# A nanobody against the phosphatase PstP

A tyrosine sits on a strand of PstP, a serine/threonine protein phosphatase from Actinomycetes, with an aspartate-bearing loop and an arginine nearby. This is the site a designed nanobody faces. All structures and outcomes described here are calculated, and none has been measured.

Target sequence: MKHNIRYAAGSDVGRRREQNEDSGYASGRLLVVADGMGGHAAGELASSAAIAVMRELDATLPETGSDLEAALEGAVHEAARRLVELADIDPARRGMGTTVTAMLWDGYRFALAHLGDSRGYLLRDGALYQMTKDHTLVQSMVDEGRITEDQAAVHPRRSMVLRVLGSEGRAEPDMALREAEPDDRYLLCSDGLTTVLGPEVLHEVLTTVADPAAAVQRLIDLANEGGSPDNVTVIVADVVAPGAGEVSVFRVGAGS

Starting nanobody: QWQLVESGGGLVQAGGSLRLSCTASGFTFSILAMGWYRQTAGNEREWVAFITPKGSTYYADSVKGRFTISRDNAKNTVYLQMNSLKPEDTAVYYCAAITDPDLTNRHWGQGTPVTVSS

Modelled complex:
Amino acid sequence: MKHNIRYAAGSDVGRRREQNEDSGYASGRLLVVADGMGGHAAGELASSAAIAVMRELDATLPETGSDLEAALEGAVHEAARRLVELADIDPARRGMGTTVTAMLWDGYRFALAHLGDSRGYLLRDGALYQMTKDHTLVQSMVDEGRITEDQAAVHPRRSMVLRVLGSEGRAEPDMALREAEPDDRYLLCSDGLTTVLGPEVLHEVLTTVADPAAAVQRLIDLANEGGSPDNVTVIVADVVAPGAGEVSVFRVGAGS
Amino acid sequence: QWQLVESGGGLVQAGGSLRLSCTASGFTFSILAMGWYRQTAGNEREWVAFITPKGSTYYADSVKGRFTISRDNAKNTVYLQMNSLKPEDTAVYYCAAITDPDLTNRHWGQGTPVTVSS
């Protein structure tokens, strides 16, 4: 039986930034978080340009019969080409980039595309799984056995992202396809959330706050109360029975 | 580093009982599903039991009714109570932290040997 998603998104500039360089998009089939970077407002441009490409995917993809992974990966590659074009027009934008973490829903499965250090999580049967691996220096050091995850969380270079969607044109996202189950709950977020909130807090909010919009707002509030140094963007989505309440499209963050 | 340390294995006569323990460190135990697996020489590891953070339990058919998995989140410990042991239960038992929902990515402990003599 085809299922719907019930979702909400939110984005906050945070208490330590003047501008929101995050962008987010959520519809009945496409969830995207992009965390932009670069000087001279290039981060806002990079993240909003990636979202614009994802919105084009949402507007044009057939309702049925699509290869979800291929469609989503193709959109990531198109977003990379778009950033190259923008940087070619204005050299001050060279070095701009954005993370992209995106999920595309067909009623049964999610395709996931991930590039950078934004994150995706799945709550299923009370367990919280991180679906994405951060494309950061510290994560590579953890993978090599050089440091622990606890040491990575406080490492001096913990903010060093190794792979993003950049104006250099390279886009090799991590791709996955995952069967959904009833009552699955998904979280997509920028690192402004996870820098200050550990997985125990994420688990507590996701298991105790039933309404996606309330969960989004609670997570943002906790991040700001915890002193997040960055923009905070959050999407929460539940797999629900057919005919359960759908919400309108969310466009949050830069250019919204 | 993620560490999982099993204990409680040993030699036991058929029909006897053993309780295995697995203590976790270096990660957030309370939010992950945990499992027990076992391996005999020359064979692949076989799944035995699985427990979610909220306490839902699942068992392989070969151990249902005889084995009980439990967890203590305050102690970062998962247990396997093994009753009515059979010689066929002889194996090295491994604790695992389950890191994806299709149960294919796991972090393993070092194992604890269990021998059931007839």

In the starting model, the nanobody's CDR3 loop meets that tyrosine, Tyr129. CDR2 faces Asp125, and CDR1 lies between Leu128 and a helix. Substitutions are always in the nanobody, which ends at position 118; residues with higher numbers belong to PstP.

## Around the Tyr129 strand

The first candidate is Ser30Thr + Tyr58Phe. Ser30 grazes the target's Glu200, and Tyr58 hydrogen-bonds to Asp125. The pair comes out behind in the prediction, with no reliable binding pose. Phenylalanine lacks the hydroxyl that bonded to Asp125, a plausible cost, though Thr30 may contribute.

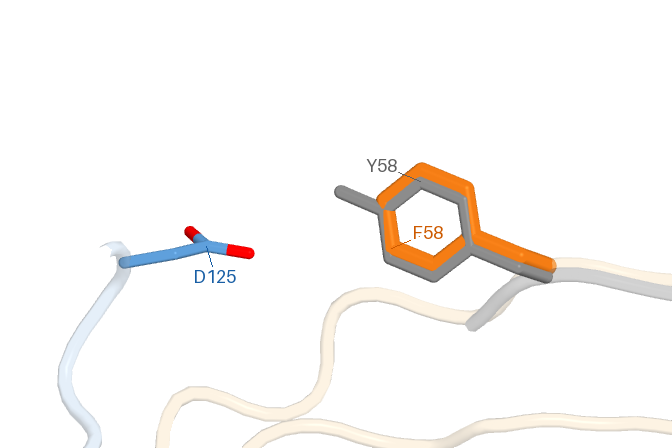
Tyr58Phe beside PstP's Asp125, with the old side chain in gray, the new one in orange and target residues in blue. These views use one predicted model apiece and draw its polar contacts as dashes; the text goes by what most predictions agree on, which may be fewer bonds.

Pro53Met + Pro101Val replaces two prolines: Pro53 rests on PstP's Gly126 and Ala127, and Pro101 on Leu122, Arg124, Tyr129 and Arg178. The calculation strongly disfavors the change and cannot place the nanobody with confidence. Proline restricts the backbone, so either loop may have lost a useful shape.

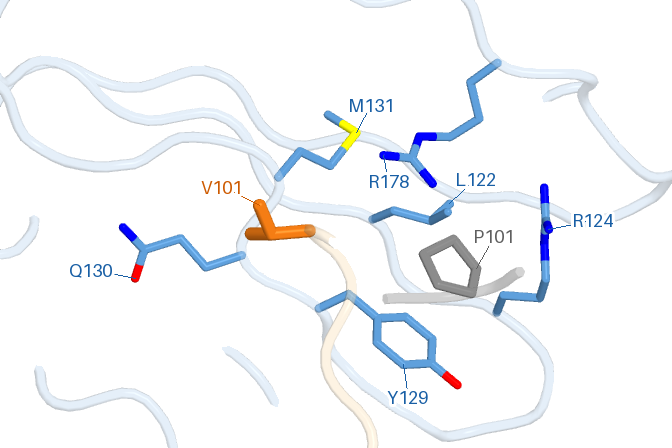
Pro101Val, overlaid on the earlier pose, near PstP's Leu122, Tyr129 and Arg178.

Thr28Pro + Asp100Pro introduces prolines instead. Thr28 lies against the target's Pro199 and Glu200, while Asp100 brushes Tyr129. This candidate falls far behind. Its pose is uncertain, perhaps because a new ring forces an unsuitable bend.

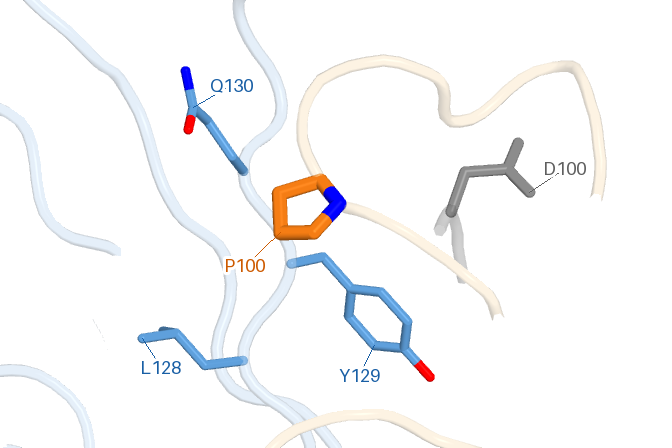
Asp100Pro, overlaid on the earlier pose, by PstP's Leu128, Tyr129 and Gln130.

In Lys54Asn + Pro101Gln, the outgoing lysine touches PstP's Gly126 and Thr207, and the proline sits on the Tyr129 patch. The result is computed to be very unfavorable. No dependable pose emerges, but a flexible, polar glutamine may be a poor replacement for a compact ring.

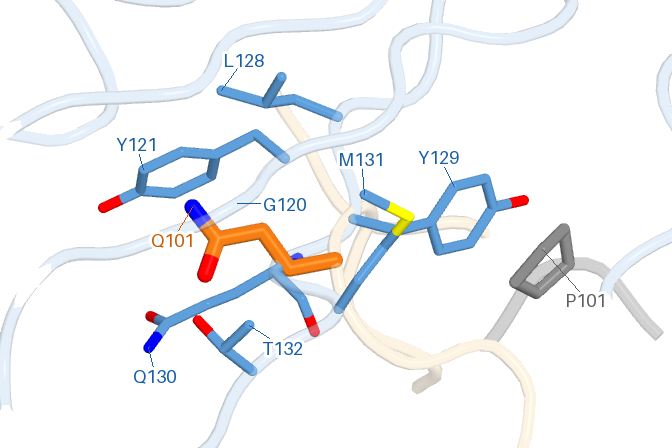
Pro101Gln, overlaid on the earlier pose, near PstP's Tyr129, Gln130 and Met131.

Pro53Met + Ile98Leu alters the proline on the target's Gly126 and Ala127, and an isoleucine that just reaches Tyr129. It comes out far behind the starting design, without a clear pose. Both candidates carrying Met53 fare badly, which casts suspicion on it without isolating it.

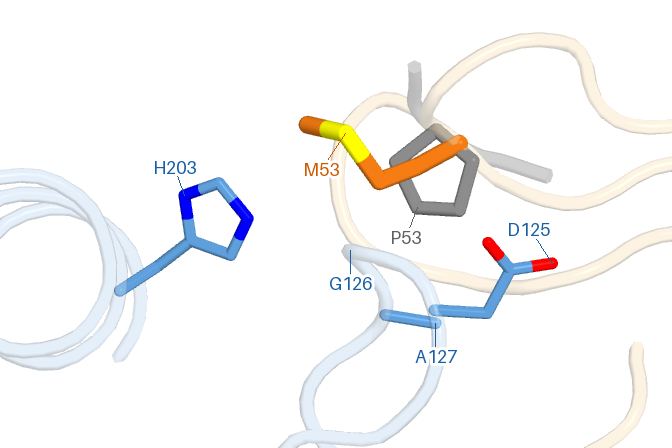
Pro53Met beside PstP's Asp125, Gly126, Ala127 and His203.

## The Asp125 loop and the neighboring helix

Next is Thr52Met + Leu103Phe. Thr52 leans on PstP's Asp125, while Leu103 has no consistent target contact. The calculation strongly favors the pair, which becomes the best design so far.

Met52 still rests on Asp125, and Phe103 grazes Tyr129. Trp2 loses its packing against the target's Glu149, as does Lys54 against Gly126. These contacts do not explain so large a gain, and neither substitution can take sole credit.

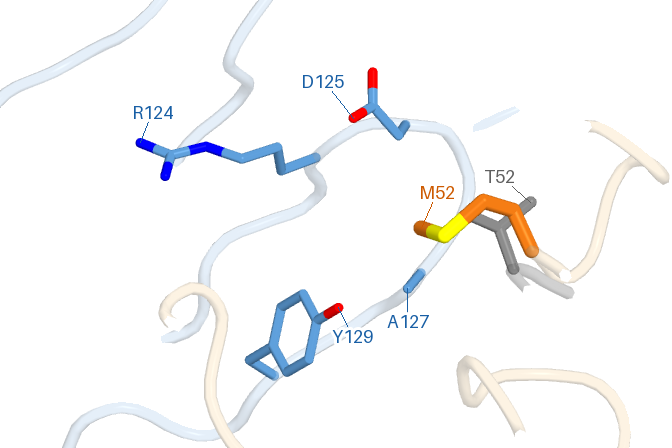
Thr52Met among PstP's Arg124, Asp125, Ala127 and Tyr129.

On that background comes Ile31Tyr + Met52Thr. Ile31 shares a backbone hydrogen bond with the target's Leu128 and packs against Leu128, Pro199 and His203; Met52 touches Asp125. This candidate comes out ahead in the prediction, so Tyr31, the restored Thr52 and Phe103 are carried forward.

Tyr31 keeps the backbone bond and lies along Pro199, Glu200 and His203. Thr52 and Ser56 both hydrogen-bond to Asp125, Ala33 meets Tyr129, and Lys54 regains Gly126, although Pro101 leaves Leu122 and Arg124. The gain could come from a broad ring on the helix, hydroxyls around the carboxylate, or both.

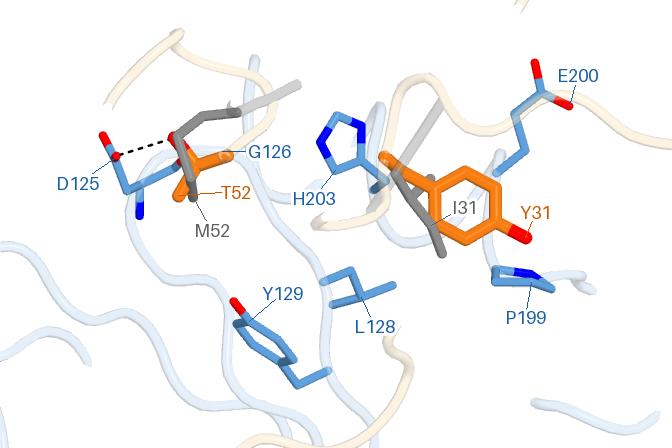
Ile31Tyr + Met52Thr with PstP's Asp125, Leu128, Pro199, Glu200 and His203.

## The Arg178 patch

Lys54Gly + Pro101Glu changes the lysine lying on PstP's Asp125 and Gly126, and the proline now against Tyr129, Met131 and Arg178. It is heavily disfavored relative to the best design so far, and its placement is unresolved. Adding glycine while removing proline may loosen both loops.

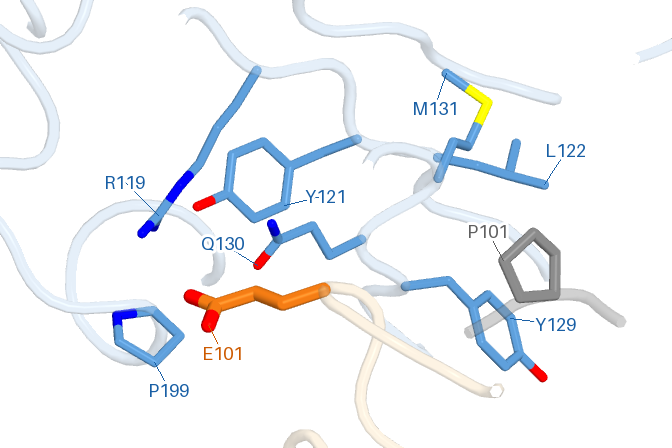
Pro101Glu, overlaid on the earlier pose, near PstP's Leu122, Tyr129 and Met131.

Ser56Ile + Pro101Asp replaces the same proline and the serine bonded to the target's Asp125. The prediction puts it far behind. Asp101 keeps the proline's partners and even forms a salt bridge with Arg178, but Ile56 merely packs on Asp125, and Thr52 also loses its hydrogen bond there. The new charge pair apparently cannot repay the lost bonds, the lost ring, or both.

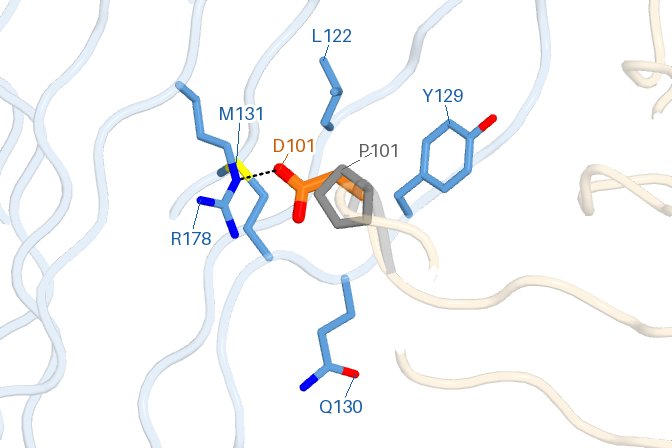
Pro101Asp beside PstP's Tyr129, Met131 and Arg178.

## Glu149 and the flanks of the site

Ile98Val + Asn105Asp involves two light contacts, Ile98 with PstP's Tyr129 and Asn105 with Glu149. The pair is computed to be unfavorable. Val98 still brushes the tyrosine, while Asp105 has no stable partner, possibly because Glu149 repels its negative charge.

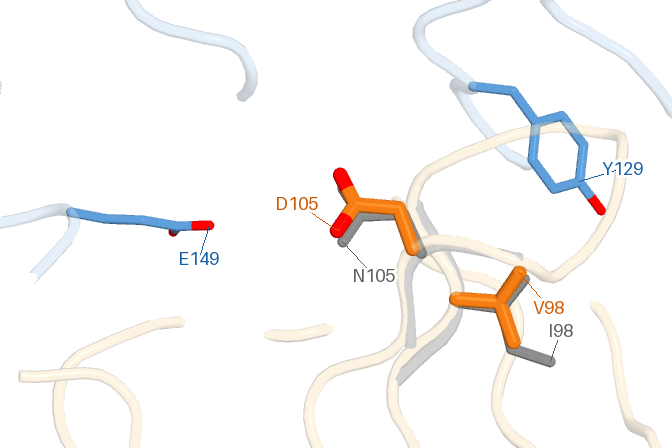
Ile98Val + Asn105Asp with PstP's Tyr129 and Glu149.

Tyr31Phe + His107Asn modifies the ring on the target's Pro199 helix and a histidine that packs against Glu149 and hydrogen-bonds to it. This candidate comes out behind. Phe31 keeps the tyrosine's contacts, whereas Asn107 hardly reaches Glu149, making the histidine the likelier loss.

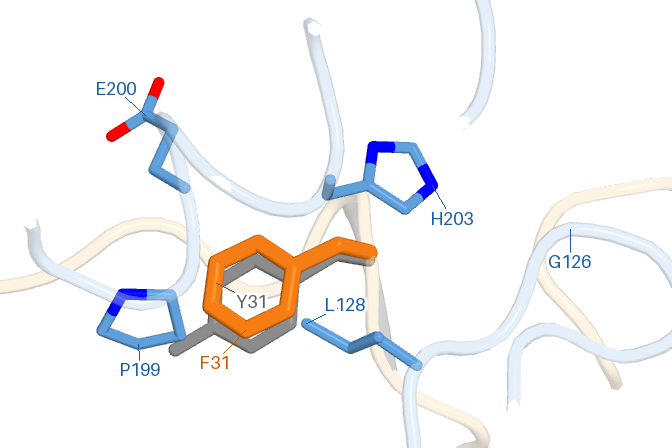
Tyr31Phe against PstP's Leu128, Pro199, Glu200 and His203.

## From the Asp125 loop to Gln130

With Pro53Leu + Thr99Ser, the old proline sits on PstP's Gly126 and Ala127, and the threonine pairs its backbone with that of Gln130. The calculation strongly disfavors the candidate and finds no convincing pose. Like methionine, leucine may fit poorly at position 53, though serine could also hold the CDR3 backbone less firmly.

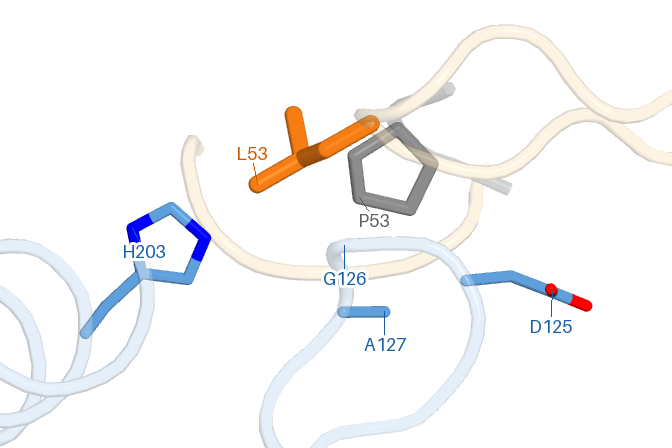
Pro53Leu near PstP's Asp125, Gly126, Ala127 and His203.

Asp100Ser + His107Asn swaps an aspartate that skims the target's Tyr129 and Gln130, along with the histidine bonded to Glu149. It lands behind in the prediction. Ser100 makes the same faint contacts, and Asn107 again loses the hydrogen bond, strengthening the inference that His107 matters.

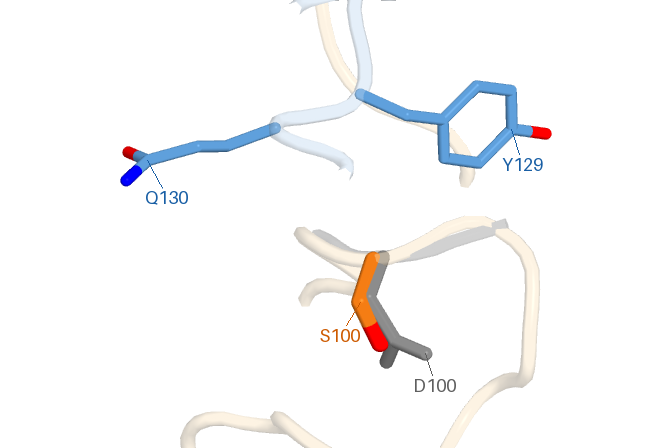
Asp100Ser beside PstP's Tyr129 and Gln130.

In Ser56Thr + Ile98Pro, the serine starts out bonded to PstP's Asp125, and the isoleucine grazes Tyr129. The calculation disfavors the pair. Both new residues preserve those contacts, and Phe103 settles onto Tyr129, but Ala33 leaves that ring and His107 loses its bond to Glu149. Pro98 may be reshaping CDR3, with costs at a distance.

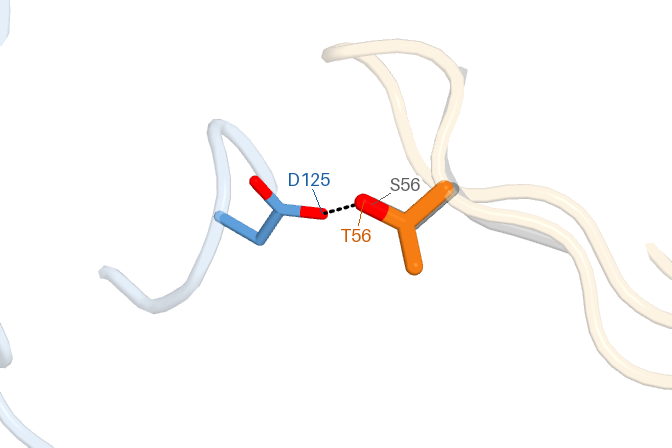
Ser56Thr next to PstP's Asp125.

Ser56Ile + Asp100Glu replaces that same hydrogen-bonding serine and lengthens the acid brushing the target's Tyr129 and Gln130. It is computed to be highly unfavorable, with no trustworthy pose. Isoleucine's side chain cannot hydrogen-bond to Asp125, a possible weakness in both candidates that carry it.

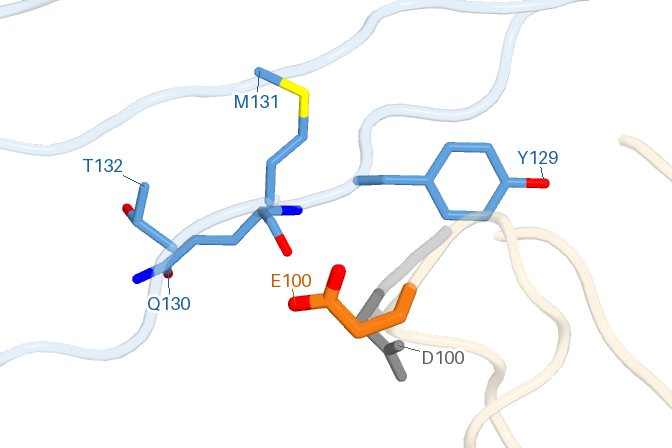
Asp100Glu, overlaid on the earlier pose, by PstP's Tyr129, Gln130 and Met131.

## The arginines and the helix face

Pro101Ser + Asp102Phe changes the proline on PstP's Tyr129, Met131 and Arg178, and an aspartate salt-bridged to Arg178. The candidate comes out behind. Ser101 touches Met131 and adds a backbone bond to Gln130, Phe102 lies on Ala176 and Arg178, and Ile98 packs against Tyr129. These gains seem not to offset losing the salt bridge and the proline.

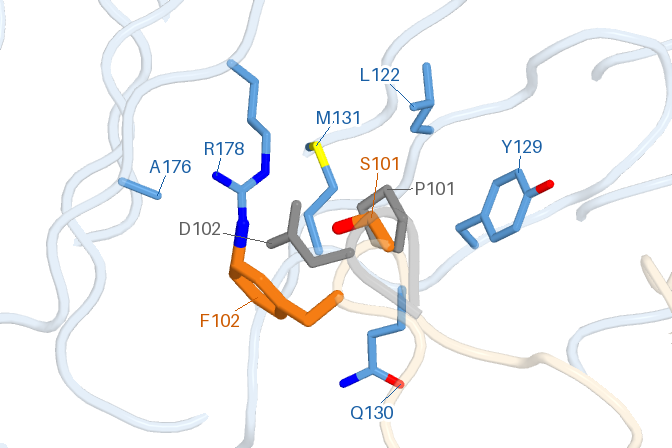
Pro101Ser + Asp102Phe among PstP's Tyr129, Gln130, Met131, Ala176 and Arg178.

Tyr31Ile + Pro101Glu exchanges the tyrosine on the target's Pro199, Glu200 and His203, and the proline beside Tyr129. The prediction places it far behind. Ile31 keeps the Leu128 backbone bond but loses Glu200, which Thr28 picks up. Glu101 packs on Leu122 and Tyr129 and forms salt bridges with Arg124 and Arg178. Once more, added charge pairs appear insufficient, although either substitution could be responsible for the drop.

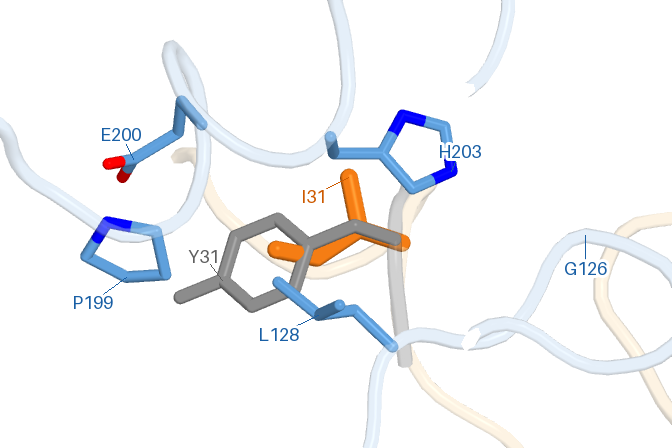
Tyr31Ile against PstP's Leu128, Pro199, Glu200 and His203.

## The whole interface

The best design overall is the starting nanobody with Ile31Tyr + Leu103Phe, and it comes out far ahead of the start in the prediction. Its interface is modelled with confidence and also includes a hydrogen bond from the backbone of its Gln1 to PstP's Asp150.

Final sequence: QWQLVESGGGLVQAGGSLRLSCTASGFTFSYLAMGWYRQTAGNEREWVAFITPKGSTYYADSVKGRFTISRDNAKNTVYLQMNSLKPEDTAVYYCAAITDPDFTNRHWGQGTPVTVSS

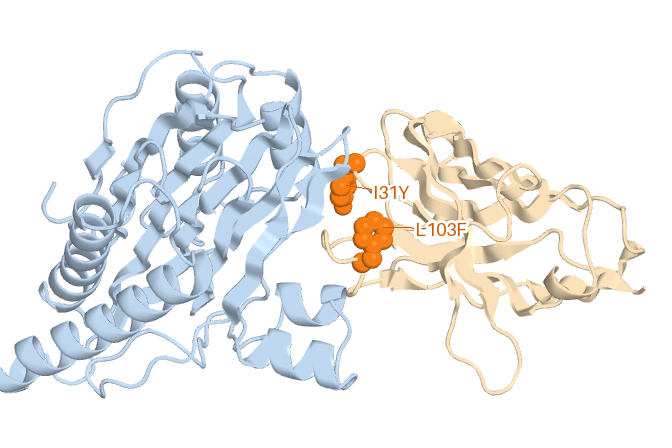
The final complex, with PstP in pale blue, the nanobody in pale orange, and the Ile31Tyr and Leu103Phe side chains as orange spheres.

The predictions favor a binder that pairs its backbone with the target's strand, position 31 with Leu128 and position 99 with Gln130. Around that pairing, they favor tyrosine at 31 against the helix, small hydroxyl side chains at 52 and 56 for Asp125, aspartate at 102 for Arg178, and histidine at 107 for Glu149. Phenylalanine at 103 belongs to the favored design, though its light contact leaves its role unclear.

They also favor keeping the compact prolines at 53, on Gly126 and Ala127, and at 101, on Tyr129, Met131 and Arg178. Every candidate replacing either falls behind, even with new salt bridges. Other changes to avoid are isoleucine at 56, an acid at 105, and new prolines at 28, 98 or 100. Because the substitutions all come in pairs, each of these single-position preferences remains an inference.